Student: What is the target, and where does the antibody sit on it?

Tutor: It is a carrier domain-containing protein from Eubacteriales, possibly just one domain of that protein. The site is largely helical, with an adjoining loop. The structures and binding effects are all computed estimates, and none has been tested experimentally.

Student: These are the sequences, numbered sequentially along each chain.

Target: MNTFVLDFIEKNNLVKINSIDESLFLKGKIQQSFFMYLIIEIEDKYGISFEDEELVIENFDTIQLIESMVICKLEKS

Starting antibody Fv: VH: EVQLEESGPELVRPGTSVKISCKASGYPFTNNKIGWVKQRPGHGFEWIGDIHPGDGRTTNNEKFRGKAILTADTSSSTAYMQLSSLTSEDSAVYFCARIGRRSSSFSYWGQGTSVTVSS VL: DIVLTQAAFSNPVTLGASASISCRSSKSLLNSNGITMLYWYLQKPGQSPQLLIYQASYRASGAPDRFSGSGSGTDFTLRISRVEAEDVGVYYCAQSLESPTTFGGGTKLEIK

Predicted starting complex, target first:
Amino acid sequence: MNTFVLDFIEKNNLVKINSIDESLFLKGKIQQSFFMYLIIEIEDKYGISFEDEELVIENFDTIQLIESMVICKLEKS
Amino acid sequence: EVQLEESGPELVRPGTSVKISCKASGYPFTNNKIGWVKQRPGHGFEWIGDIHPGDGRTTNNEKFRGKAILTADTSSSTAYMQLSSLTSEDSAVYFCARIGRRSSSFSYWGQGTSVTVSS
Amino acid sequence: DIVLTQAAFSNPVTLGASASISCRSSKSLLNSNGITMLYWYLQKPGQSPQLLIYQASYRASGAPDRFSGSGSGTDFTLRISRVEAEDVGVYYCAQSLESPTTFGGGTKLEIK
């Protein structure tokens, strides 16, 4: 459905994501310092804003979780 | 897709007022501030101010105090800038831009509104 | 107010060569969280500005990967590898550390 997030992560980290439920941050595939860069790009791409309470790496640790967060924010708008 | 559409060009007389609109689409309008920027031919950019559409709160460049008034209408997803007491110094292209909440960048821009104050 | 200084013209470059555009700030742009509040915009002829680089070195998703930003404190550089004809325009730095937000005077990229 949404290839932006996948393409952004793969290009900027020079990695291949093999499934939508693969851990991105918590198992060390991607540096945690990338997290806020990813959040900013998602917010700008979709015109959404996450609450500070939502900005916990565990909520964004897979492609599936990221897409769920984005969809939730778009529906509440 | 995020889009900002500004109102069309204005040719106006000195001493009058003009109101420029900036209609936002493709995102929840109240999530981001809208900034306004002036560009004169051959000059750089001057920030006029910004507005948070949800509560109408503004941050204004002191140089434009009394010149520019920023408002927003959440029901139409439109931000406005009214310029008053127009002089030739106000002849410029005026852009609206959406301000990234975390980046503080002007990430999306309107197409610009040309205002010409004829003498 | 923070003053950002840019040369009005770049050194002319040939297509495919690299270019560098400089911006100098009248004070450090590093905020209390360690984030450098420096931004680069490109305005192509007849178009609205577009964001290229935010917070000194982060490339906006709409910017080609041949653009990069570097620098810290008061001296900043935008680099363009493999310059293309579509890169013609005026490049502006901007800061959002302090109100009022200010812009550099712009540097016009010239291709010989």

How do they meet?

Tutor: The light chain lies against the target's Phe4, Tyr37, Ile40 and Glu41. The heavy chain reaches the acidic Glu43, Asp44 and Asp52, and the loop from Gly47 to Phe50. Each variant is compared with the template, meaning the best design so far.

Student: What does heavy-chain Arg102His do?

Tutor: The modelled interface deteriorates sharply. This CDR-H3 arginine packs against the target's Ile40 and Glu43, forms salt bridges with Glu43 and Asp52, and hydrogen-bonds to the Phe50 backbone. With histidine, no binding pose can be predicted reliably. Being shorter and mostly uncharged, it probably cannot serve this acidic patch.

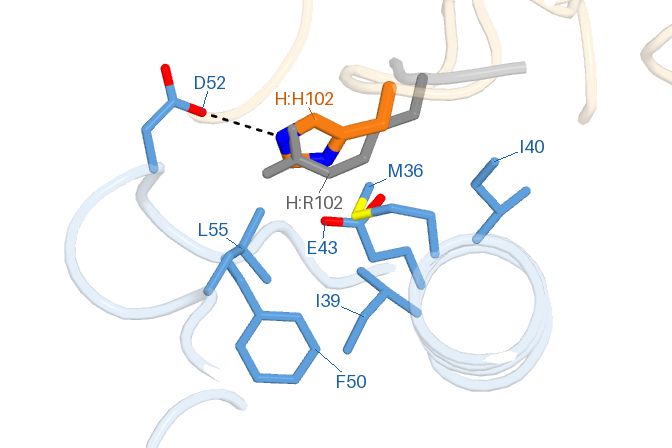
Heavy-chain Arg102His, with the old side chain gray, the new one orange, and target residues including Ile40, Glu43, Phe50 and Asp52 blue. Here and below, any dashes link polar atoms that lie close in one sampled model; the text follows the consensus of the predictions, so the two can differ.

Student: And light-chain Ala60Arg?

Tutor: The modelled interface improves, and this becomes the template. Alanine at this CDR-L2 position only grazes the target's Glu41, whereas arginine reaches Asp44 and forms a salt bridge. Heavy-chain Ser107 also gains a hydrogen bond to Asp44. A long, positive side chain seems well suited to this acidic surface.

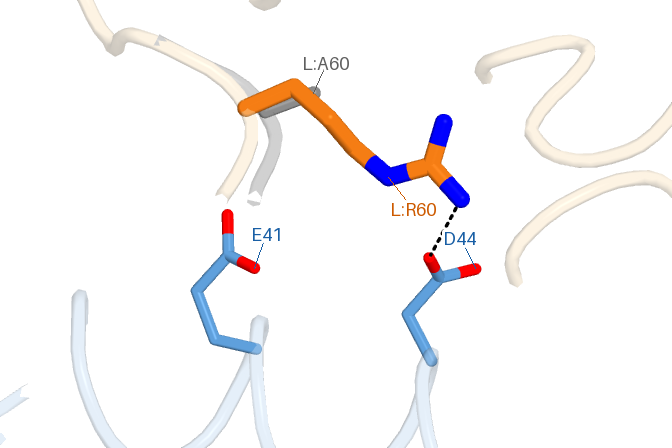
Light-chain Ala60Arg beside the target's Glu41 and Asp44.

Student: What about heavy-chain Arg98Ala?

Tutor: It makes the modelled interface deteriorate. Arg98, in CDR-H3, holds the target's Asp44 by a salt bridge and a backbone hydrogen bond, while alanine makes no lasting contact. The heavy chain also loses contacts with the target's Gly47, Ser49 and Ser77. New ones, including a salt bridge from heavy-chain Arg102 to the target's Asp52, apparently fail to compensate.

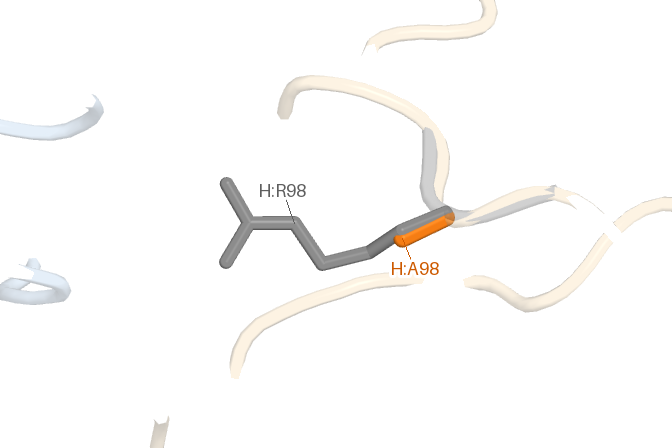
Heavy-chain Arg98Ala, with the old binder laid onto the new pose and no target residue near enough to draw.

Student: How does light-chain Arg60Asn fare?

Tutor: The modelled interface deteriorates. The salt bridge to the target's Asp44 disappears, and asparagine only brushes Glu41. Polarity without arginine's length and charge appears insufficient, so arginine stays.

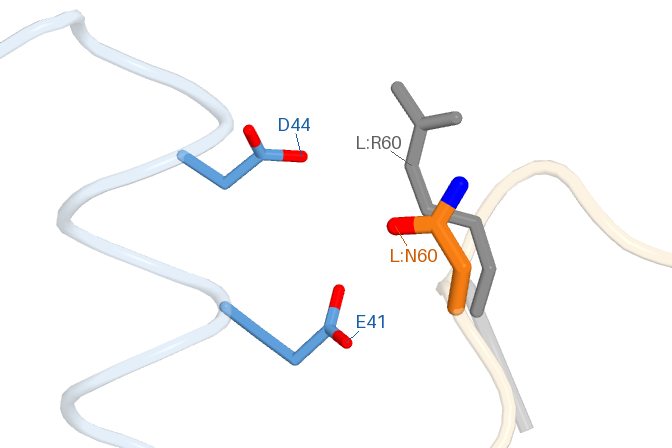
Light-chain Arg60Asn near the target's Glu41 and Asp44.

Student: What happens with heavy-chain Arg102Tyr?

Tutor: Here the modelled interface deteriorates. Tyrosine packs against the target's Met36, Ile40, Glu43 and Leu55, but gives up the Glu43 salt bridge and the hydrogen bond to the Phe50 backbone. Its ring finds nonpolar company, which may explain why it suffers less than histidine, yet that packing does not seem to replace arginine's polar bonds.

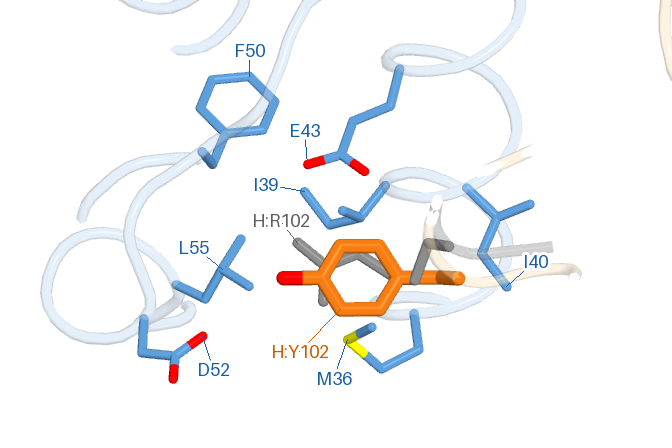
Heavy-chain Arg102Tyr among target residues including Met36, Ile40, Glu43, Phe50 and Leu55.

Student: And heavy-chain Arg98Leu?

Tutor: With leucine, the modelled interface deteriorates. Like alanine, it has no stable contact with the target, so both of arginine's bonds to Asp44 go. Heavy-chain Ser107 also trades its hydrogen bond to Asp44 for simple packing, though heavy-chain Arg102 and Tyr108 gain bonds elsewhere. Two nonpolar replacements of different sizes suggest that charge and hydrogen bonding matter here.

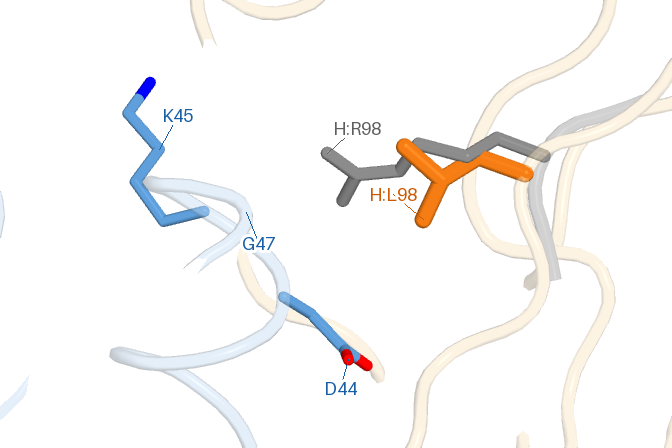
Heavy-chain Arg98Leu with the target's Asp44, Lys45 and Gly47.

Student: What does light-chain Tyr58Trp change?

Tutor: The modelled interface holds about level, and the template keeps tyrosine. Both rings at this CDR-L2 position rest on the target's Tyr37, and tryptophan also reaches Ile40. Either aromatic seems acceptable, with no clear reward for the extra contact.

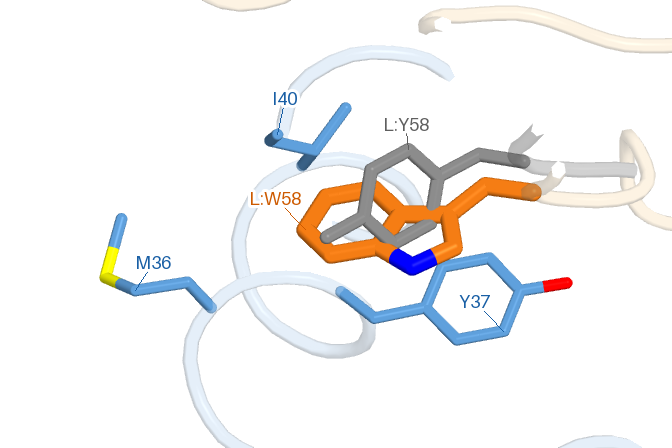
Light-chain Tyr58Trp beside the target's Met36, Tyr37 and Ile40.

Student: How about light-chain Tyr54Phe?

Tutor: A large deterioration of the modelled interface follows. This framework tyrosine lies against the target's Tyr37, Ile40 and Glu41, and hydrogen-bonds to Glu41. Phenylalanine lacks the hydroxyl for that bond, and its ring exchanges Tyr37 for the target's Phe8. Nearby contacts rearrange too: light-chain Arg59 and Ser61 lose hydrogen bonds to the target's Tyr37 and Glu41, respectively. The hydroxyl may therefore help position this whole stretch.

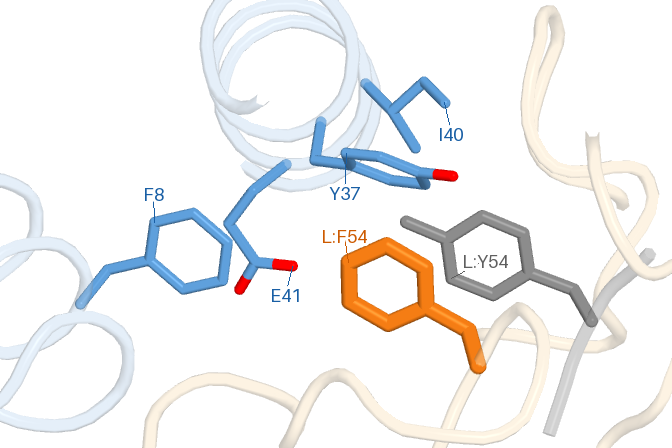
Light-chain Tyr54Phe with the target's Phe8, Tyr37, Ile40 and Glu41.

Student: What comes of heavy-chain Arg101Ser?

Tutor: This substitution improves the modelled interface and enters the template. The CDR-H3 arginine packs against the target's Ser49, while serine only skims Glu43, Asp44, Ile48 and Ser49. Heavy-chain Pro28 gains packing with the target's Leu74, and heavy-chain Asn31 and Ser103 gain hydrogen bonds to the target's Ser77 and Asp44, respectively.

However, Asp44 loses its salt bridges with heavy-chain Arg98 and light-chain Arg60, and its hydrogen bond with heavy-chain Ser107. A smaller residue may let the loops settle better, but these mixed changes do not fully explain the gain.

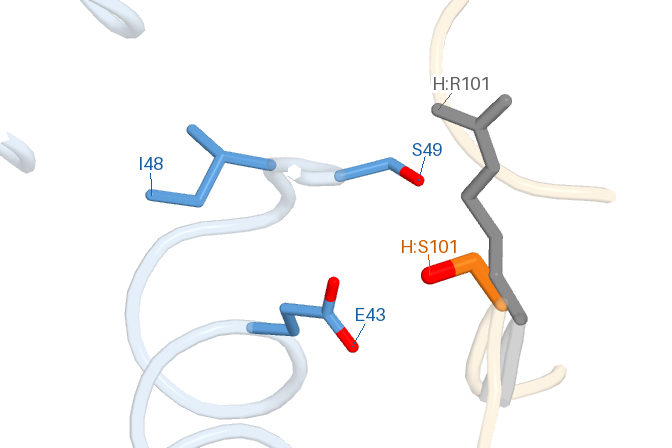
Heavy-chain Arg101Ser near the target's Glu43, Ile48 and Ser49.

Student: What if light-chain position 60 reverts, with Arg60Ala?

Tutor: The modelled interface deteriorates, so arginine remains. In this template both residues merely graze the target's Glu41, and direct contacts offer no explanation. Longer-range attraction to the acidic surface could account for arginine outperforming both alanine and asparagine.

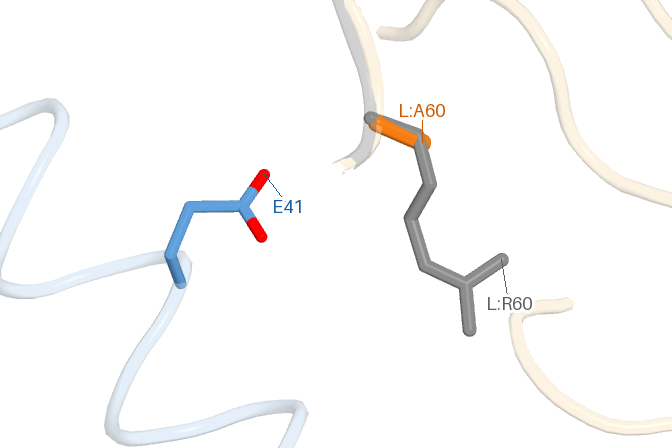
Light-chain Arg60Ala beside the target's Glu41.

Student: And heavy-chain Pro28Phe?

Tutor: Phenylalanine causes the modelled interface to deteriorate. Both residues at this CDR-H1 position pack against the target's Leu74 and Ser77, and heavy-chain Arg102 even gains a salt bridge to the target's Asp52. The contacts leave the result unexplained, although proline's rigidity may help shape the loop.

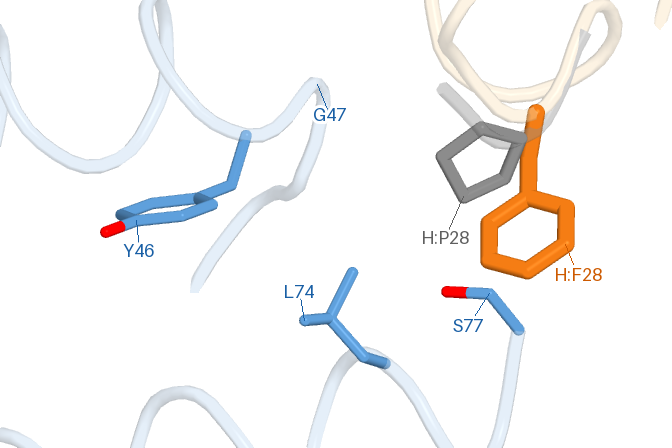
Heavy-chain Pro28Phe with the target's Tyr46, Gly47, Leu74 and Ser77.

Student: What is the effect of light-chain Arg59Gly?

Tutor: The modelled interface deteriorates severely. This CDR-L2 residue hydrogen-bonds to the target's Tyr37 through its own backbone, and glycine keeps that bond, so no lost contact accounts for the drop. Glycine may make the loop too flexible, or the missing positive charge may matter.

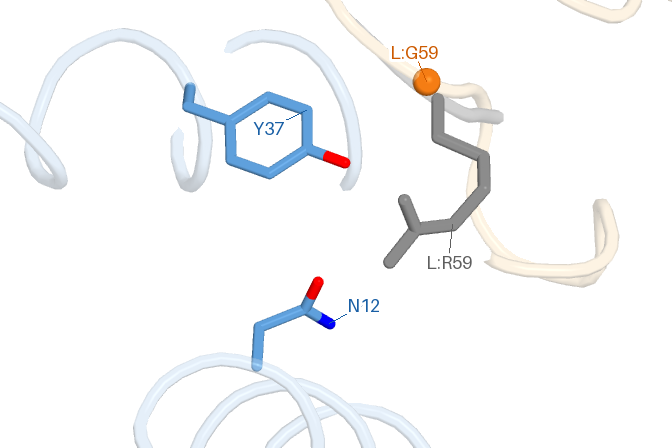
Light-chain Arg59Gly near the target's Asn12 and Tyr37.

Student: How does heavy-chain Tyr27Arg turn out?

Tutor: It brings a deterioration in the modelled interface. The CDR-H1 tyrosine rests on the target's Gly47. Arginine instead packs against Lys45 and Tyr46 and hydrogen-bonds to the Lys45 backbone, but this puts two positive charges close together. Heavy-chain Asn31 also loses its bond to the target's Ser77. Repulsion and the lost ring packing plausibly outweigh the new contacts.

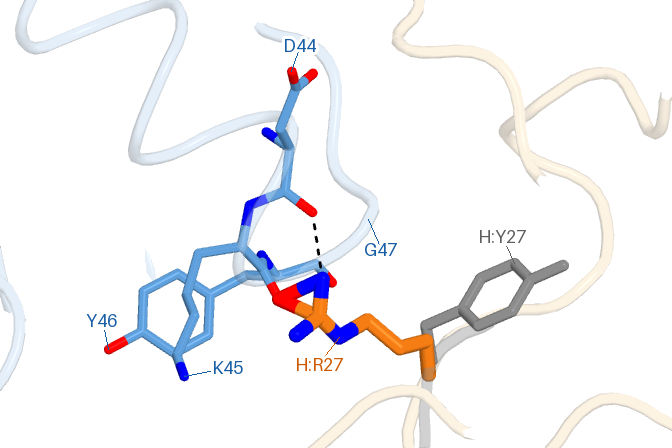
Heavy-chain Tyr27Arg with the target's Asp44, Lys45, Tyr46 and Gly47.

Student: What about light-chain Ser61Val?

Tutor: The modelled interface is essentially unchanged, and serine stays. Both residues at this CDR-L2 position pack against the target's Phe4 and Phe8 and use their backbone to hydrogen-bond to Glu41. Valine replaces serine's side-chain bond to Glu41 with packing. Meanwhile, light-chain Arg60 gains salt bridges to the target's Glu41 and Asp44, and heavy-chain Ser107 replaces Ser103 in bonding to Asp44. The gains and losses appear to balance.

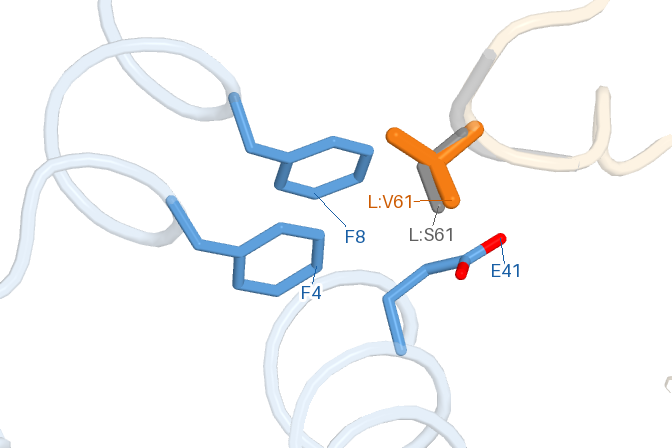
Light-chain Ser61Val beside the target's Phe4, Phe8 and Glu41.

Student: And heavy-chain Asn32Leu?

Tutor: The modelled interface improves, making this the template. Asparagine at this CDR-H1 position hardly reaches the target's Gly47, whereas leucine packs against it. Glycine leaves its backbone exposed, which may offer a snug seat for a nonpolar side chain. The target's Asp44 also regains its salt bridges with heavy-chain Arg98 and light-chain Arg60, and its hydrogen bond with heavy-chain Ser107. Heavy-chain Ser103 loses its bond to Asp44, and heavy-chain Arg102 loses its packing on the target's Glu43 while keeping that salt bridge.

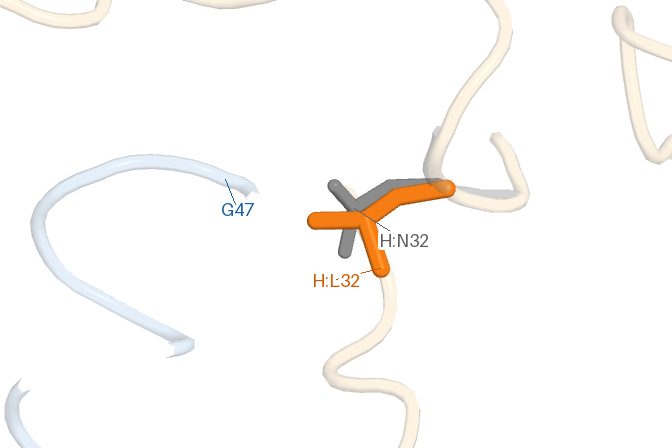
Heavy-chain Asn32Leu next to the target's Gly47.

Student: Which design is best overall?

Tutor: The one combining light-chain Ala60Arg with heavy-chain Arg101Ser and Asn32Leu. Its modelled interface improves greatly over the start and is predicted with confidence.

Its sequence: VH: EVQLEESGPELVRPGTSVKISCKASGYPFTNLKIGWVKQRPGHGFEWIGDIHPGDGRTTNNEKFRGKAILTADTSSSTAYMQLSSLTSEDSAVYFCARIGSRSSSFSYWGQGTSVTVSS VL: DIVLTQAAFSNPVTLGASASISCRSSKSLLNSNGITMLYWYLQKPGQSPQLLIYQASYRRSGAPDRFSGSGSGTDFTLRISRVEAEDVGVYYCAQSLESPTTFGGGTKLEIK

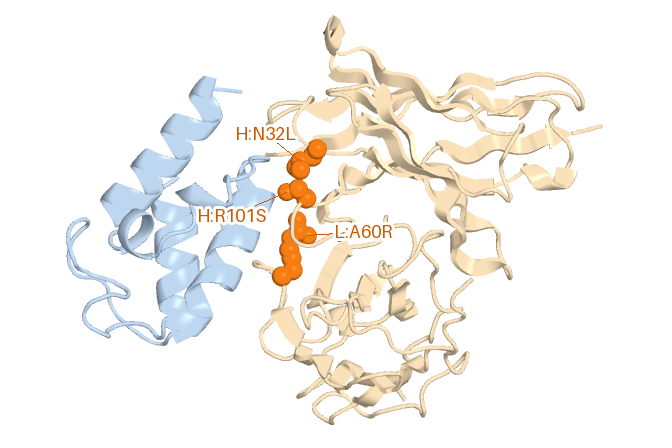
The whole final complex, with the target pale blue, the binder pale orange, and side chains that differ from the start as orange spheres.

Student: So what does this target want from a binder?

Tutor: The predictions favor arginines facing its acidic residues: heavy-chain Arg102 at Glu43, and heavy-chain Arg98 and light-chain Arg60 at Asp44. They also favor light-chain Tyr54, whose hydroxyl bonds to the target's Glu41, and keeping light-chain Arg59. Near the target's Gly47, Leu74 and Ser77, they prefer packing from heavy-chain Tyr27, Pro28 and Leu32, with a small serine at heavy-chain 101. Light-chain 58 accepts tyrosine or tryptophan, and light-chain 61 serine or valine.

The changes they disfavor are neutralizing those arginines, removing the light-chain Tyr54 hydroxyl, and placing glycine at light-chain 59, phenylalanine at heavy-chain 28, or a positive charge beside the target's Lys45.